The starting design was a 90-residue minibinder set against a bacterial four-helix bundle protein.

Target sequence: MVTKRSIVQDMAIKFALEIISLYKFLVKEKEFVISKQLLKSGTSIGANISEALAGQSRKDFIAKMSISSKEARETKYWLFLLQESQLVKYDFTKEIAACDEIVRLLTAIVKTSQSTQN

Starting binder sequence: MSMSKEEFIKALMALEAMLNIVLKAGQGMPIDDAKREIKEIAEKAGNGKAKEYSDLLVRFLDLLKAGKNDEATEVLFEVFTDVPEEVKKQ

Predicted structure:
Amino acid sequence: MVTKRSIVQDMAIKFALEIISLYKFLVKEKEFVISKQLLKSGTSIGANISEALAGQSRKDFIAKMSISSKEARETKYWLFLLQESQLVKYDFTKEIAACDEIVRLLTAIVKTSQSTQN
Amino acid sequence: MSMSKEEFIKALMALEAMLNIVLKAGQGMPIDDAKREIKEIAEKAGNGKAKEYSDLLVRFLDLLKAGKNDEATEVLFEVFTDVPEEVKKQ
Repeated sequence: MVTKRSIVQDMAIKFALEIISLYKFLVKEKEFVISKQLLKSGTSIGANISEALAGQSRKDFIAKMSISSKEARETKYWLFLLQESQLVKYDFTKEIAACDEIVRLLTAIVKTSQSTQN
Repeated sequence: MSMSKEEFIKALMALEAMLNIVLKAGQGMPIDDAKREIKEIAEKAGNGKAKEYSDLLVRFLDLLKAGKNDEATEVLFEVFTDVPEEVKKQ
């Protein structure tokens, strides 16, 4: 069985790995609350994309991509809070930018997919 | 991952831009203008993956213009599933 991941899934996996690495750092710095939320939402982005790509229904695809988009927005919120609160001394600019790219792309995917439904 | 990080980012940025042009076409932008802009985005990206997305999205717009909405939807889905190159030649 040959299964290829889309560029969108690859983007989400790369981001999830960055979030896992960031989670380990935050835990080491004794930040245990926001880091758990970040880990859950940040890794759910790719999980929901994977579900969308495995489905055959256009409605299921849109639903799963929409959930992934919401998870990306939640992840951006947690990263923004960490950056602004200074609970941990770290520059989250790179992670915020990567998350924002994911939010923009997923938004475009959902909107274009919705525009083809009649 | 077979792409460099730079090429990967270029492909993602190009795809986002092209999808926003598709949305403008649905809001009244003439389809021929949308096709031209999508092709320009791919040319400026200089990226094989961006070219693949451009070809698919141009075909999507042609199918919509012809009233073939189900076929157009299948092409849009193909953009997101990244079909292997050998399959595309058929």

All structures and binding effects described here were computed rather than measured.

The binder engaged mainly through helices 1 and 4. On helix 1, Phe8 and Leu12 covered target Ile7 and Met11, while Leu15, Leu19 and Leu23 lay along the target helix from Leu105 to Thr112. On helix 4, Phe77 and Phe80 met target Phe61. Salt bridges joined binder Glu16 to target Arg104 and binder Glu74 to target Arg58.

## Step 1: L15E and D82S

Together, L15E and D82S were predicted to be unfavorable for binding. Binder Leu15 had rested on target Leu105, and loop residue Asp82 on target Ser6. The variant could not be placed reliably. A charge beside leucine was plausibly costly, though neither substitution was tested alone.

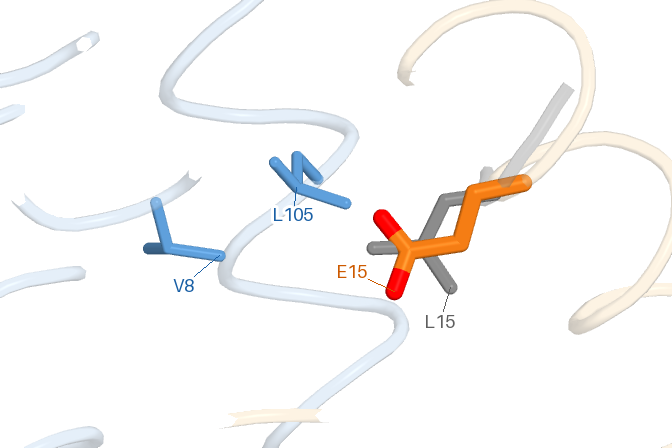
L15E overlaid on the earlier pose near target Val8 and Leu105, with the old side chain gray, the new one orange and target residues blue. Dashes in these pictures mark polar contacts in a single prediction; only those that persist from model to model count as bonds in the text.

## Step 2: L15M and L19E

The predicted affinity of the L15M and L19E variant seemed lower than that of the current lead, still the starting design. No dependable pose emerged. Methionine kept a nonpolar group opposite target Leu105, so the likelier problem was glutamate replacing the leucine that covered target Ala108, Ile109 and Thr112.

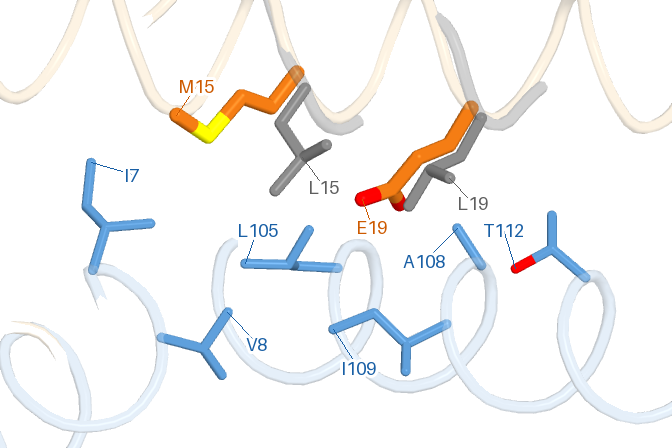
L19E and L15M overlaid on the earlier pose near target Leu105, Ala108, Ile109 and Thr112.

## Step 3: M3I and L23E

After M3I and L23E, modelled binding appeared reduced. Binder loop residue Met3 had only grazed target Ile7, whereas Leu23 had lain against target Lys111 and Thr112. Lost packing may have outweighed any attraction between glutamate and lysine, but the variant's placement was too uncertain to tell.

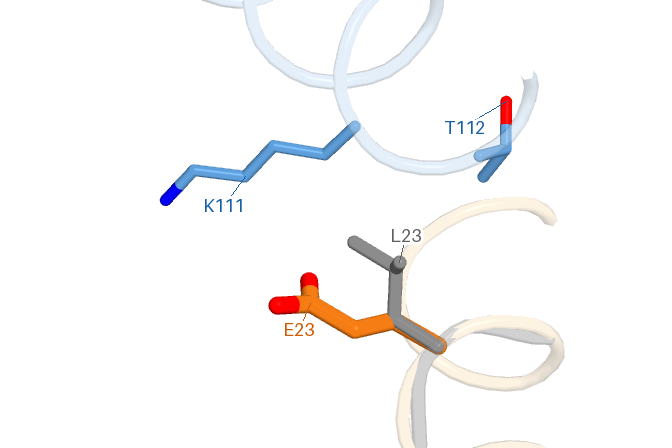
L23E overlaid on the earlier pose near target Lys111 and Thr112.

## Step 4: F8W and T73M

With F8W and T73M, the binder was predicted to hold the target less firmly. Phe8 had contacted target Ile7, Asp10, Met11 and Lys14, while Thr73 on helix 4 had touched target Arg58 and hydrogen-bonded to Thr116. The larger replacements may have crowded the interface, although no reliable structure showed this.

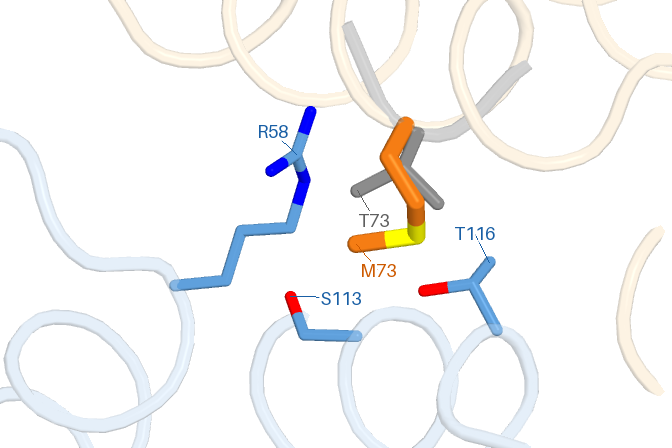
T73M overlaid on the earlier pose near target Arg58, Ser113 and Thr116.

## Step 5: L19Y and F60E

Once L19Y and F60E were made, binding was expected to be poorer. The variant found no convincing position. Tyrosine may have been too bulky beside target Ala108 and Ile109, and glutamate removed the helix 3 ring that had rested on target Thr116. The starting design remained the current lead.

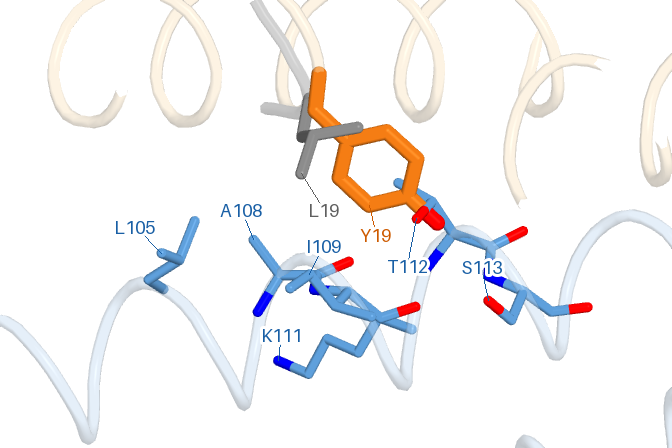
L19Y overlaid on the earlier pose near target Ala108, Ile109 and Thr112.

## Step 6: M13R and N69Q

The pair M13R and N69Q was computed to be favorable for binding and gave a new lead. Neither original residue had contacted the target steadily. Arg13 on helix 1 now formed a salt bridge with target Glu101, while Gln69 on helix 4 brushed target Thr116 and Asn118. Binder Phe77 also reached target Arg58, and Asp82 hydrogen-bonded to the backbone of target Ile7. The added charge pair was a plausible contributor, though it was not isolated.

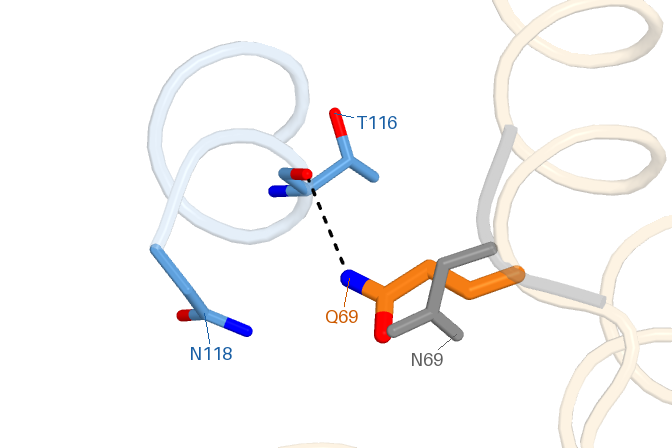
N69Q beside target Thr116 and Asn118.

## Step 7: E16K and D82G

The E16K and D82G variant seemingly had lower predicted affinity than the current lead. Its pose was unresolved. Lysine put a positive charge where Glu16 had paired with target Arg104, probably causing repulsion, and glycine removed the side chain that had engaged target Ser6 and Ile7.

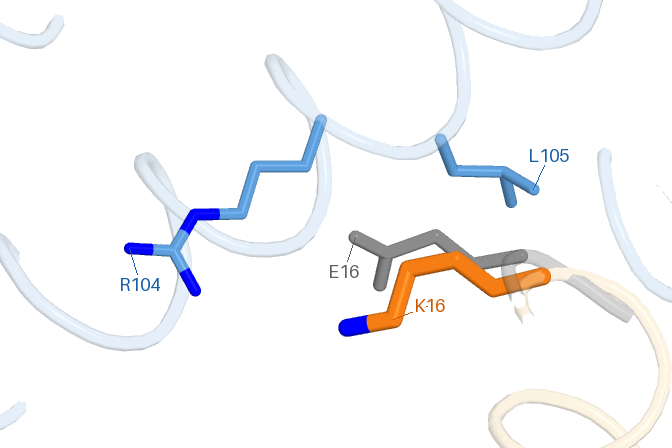
E16K beside target Arg104 and Leu105.

## Step 8: E16L and P84Q

Following E16L and P84Q, computed binding was tentatively reduced. The binder adopted a different pose, with Leu16 against target Ala16 and Thr43. Loop position 84, without a steady partner in the current lead, now hydrogen-bonded to target Lys24. Losing the bridge to target Arg104 may have unsettled the original arrangement.

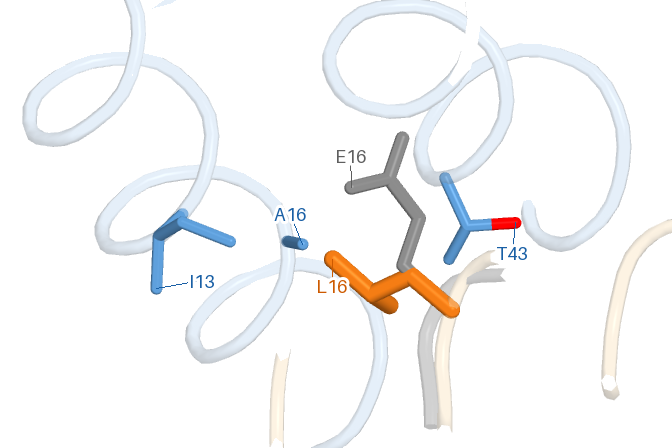
E16L near target Ile13, Ala16 and Thr43, with the old binder overlaid on the new pose.

## Step 9: L12Y and F80T

With L12Y and F80T, the modelled binder held the target far less firmly. Leu12 had covered target Ile7 and Met11, and Phe80 had met target Phe61 and Ile109. No trustworthy pose remained. A bulkier, more polar residue at one site and a smaller, polar one at the other probably disrupted hydrophobic packing.

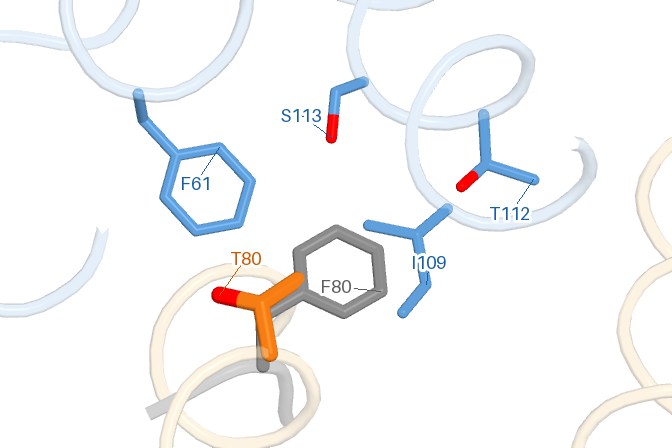
F80T overlaid on the earlier pose near target Phe61, Ile109, Thr112 and Ser113.

## Step 10: T73S and F77W

When T73S and F77W were introduced, binding was predicted to be better, and both were kept. Where Thr73 had simply leaned on target Arg58, serine hydrogen-bonded to it, including through the backbone. Phe77 had contacted target Arg58 and Phe61, whereas tryptophan lay against Ser57 and Arg58. Hydrogen bonding and a broad aromatic ring both suit arginine, so either substitution could have helped.

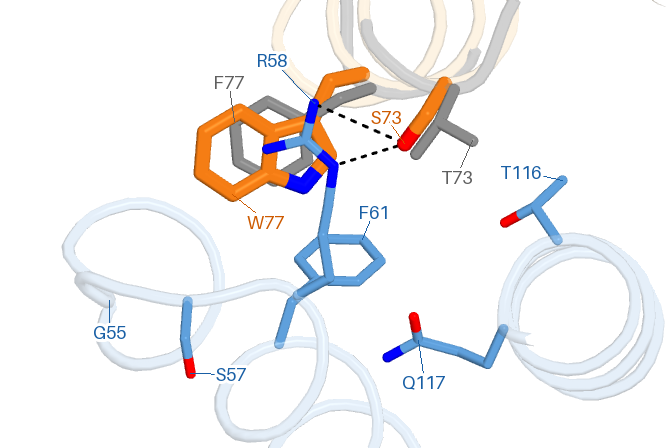
F77W and T73S beside target Ser57, Arg58, Phe61 and Thr116.

## Step 11: F8K and F60H

The computed affinity of the F8K and F60H variant appeared higher than that of the current lead, which it replaced. Lys8 gave up contacts with target Met11 and Lys14 but kept Ile7 and formed a salt bridge with Asp10. Its hydrocarbon stem and charged tip seemed suited to this mixed surface. His60 only skimmed target Thr116, while binder Lys5 reached target Lys14 and Leu12 gained target Val8 and Leu105. Neither substitution could be credited alone.

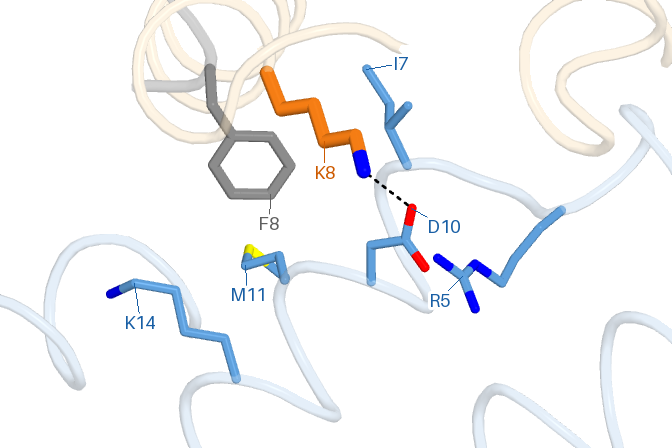
F8K beside target Ile7, Asp10, Met11 and Lys14.

## Step 12: Q27K and E74D

After Q27K and E74D, predicted binding was tentatively improved, and both were carried forward. Position 27 on helix 1 made no steady contact before or after. The shorter Asp74 preserved the salt bridge to target Arg58, and binder Lys49 newly met target Ile7. These small differences did not clearly explain the gain.

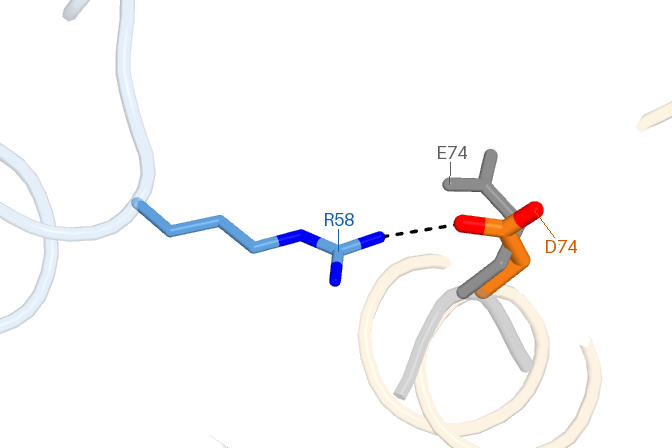
E74D beside target Arg58.

## Step 13: R13K and W77Y

In combination, R13K and W77Y were predicted to be unfavorable for binding. Lys13 still paired with target Glu101, and Tyr77 touched target Arg58 and Phe61, as Trp77 did in the current lead. However, binder Tyr53 lost target Ile7, and Phe80 lost target Thr112 and Ser113. New contacts from binder Met3 and His60 apparently did not compensate.

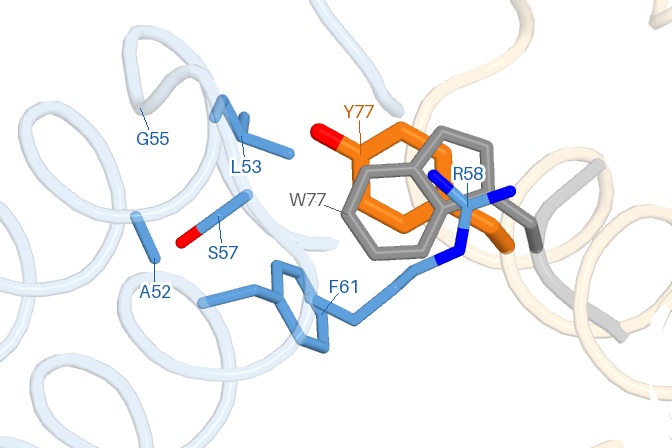
W77Y beside target Leu53, Ser57, Arg58 and Phe61.

## Step 14: D74N and P84I

With D74N and P84I, the binder was computed to hold the target much less firmly. Neutral Asn74 made a hydrogen bond to target Arg58 in place of the salt bridge. Ile84 reached target Leu53 and Phe61, but the pose shifted, separating binder Thr81 from target Leu53 and binder Asp82 from target Ser6. The lost charge, the displacement or both may have outweighed the new contacts.

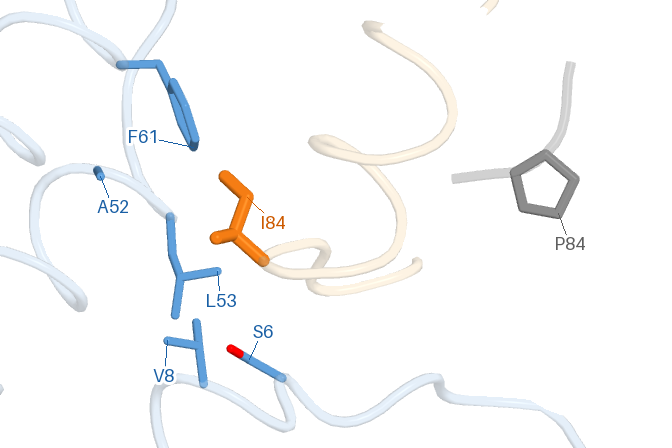
P84I near target Leu53 and Phe61, with the old binder overlaid on the new pose.

## Step 15: K5D and W77Y

Once K5D and W77Y were made, binding was expected to be comparable, and the current lead was retained. Asp5 on helix 1 touched target Lys14, as lysine had. Tyr77 kept the contacts with target Arg58 and Phe61 and added a hydrogen bond to the Arg58 backbone. Contacts elsewhere changed just as in step 13, suggesting that R13K caused that earlier decline, unless K5D offset a cost of tyrosine here.

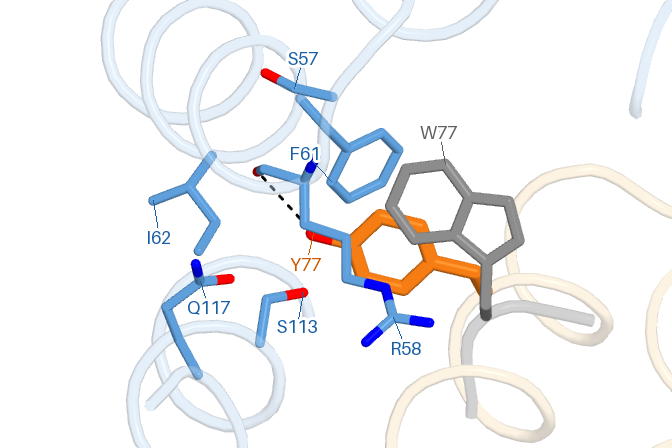
W77Y beside target Ser57, Arg58, Phe61 and Ile62.

## Step 16: L19F and F80D

Together, L19F and F80D were predicted to be strongly unfavorable for binding. The variant could not be positioned with confidence. Aspartate replaced a ring that had covered target Phe61, Ile109, Thr112 and Ser113, probably setting a charge against nonpolar surface. Phe19 may also have overfilled the space beside target Ala108.

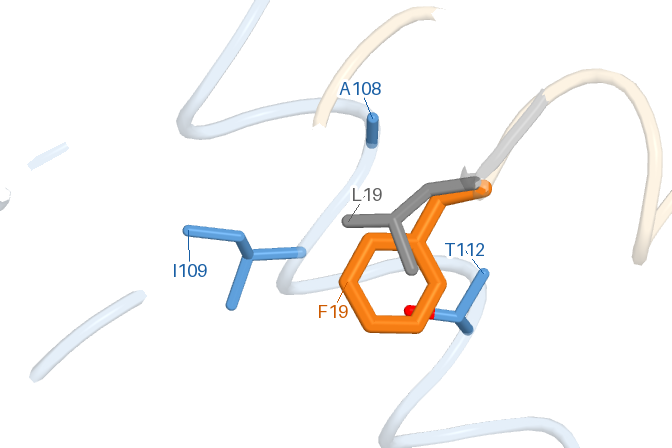
L19F overlaid on the earlier pose near target Ala108, Ile109 and Thr112.

## The resulting design

The best design arose in step 12 and carried F8K, M13R, Q27K, F60H, N69Q, T73S, E74D and F77W. It was predicted to bind far better than the starting design, through a confidently modelled interface.

Final binder sequence: MSMSKEEKIKALRALEAMLNIVLKAGKGMPIDDAKREIKEIAEKAGNGKAKEYSDLLVRHLDLLKAGKQDEASDVLWEVFTDVPEEVKKQ

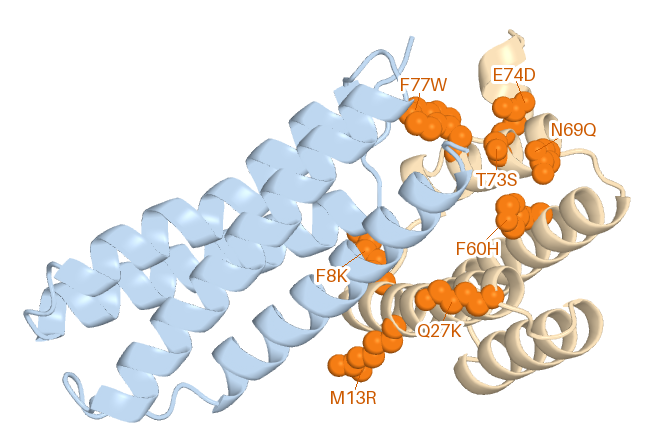
The final complex, with the target pale blue, the binder pale orange and side chains that differ from the start shown as orange spheres.

The predictions favored a hydrophobic center, with binder leucines 12, 15, 19 and 23 along target Ile7, Met11 and the stretch from Leu105 to Thr112, and binder Phe80 against target Phe61 and Ile109. Position 77 suited a large aromatic residue beside target Arg58, with serine nearby at 73.

Around this center, they favored complementary charges: binder Lys8 for target Asp10, Arg13 for target Glu101, Glu16 for target Arg104 and Asp74 for target Arg58. Because substitutions came in pairs, each individual preference remained an inference. On that evidence, the changes to avoid were charges or bulky rings in place of the central leucines, small polar residues at position 80, and loss of the acidic groups at positions 16 and 74.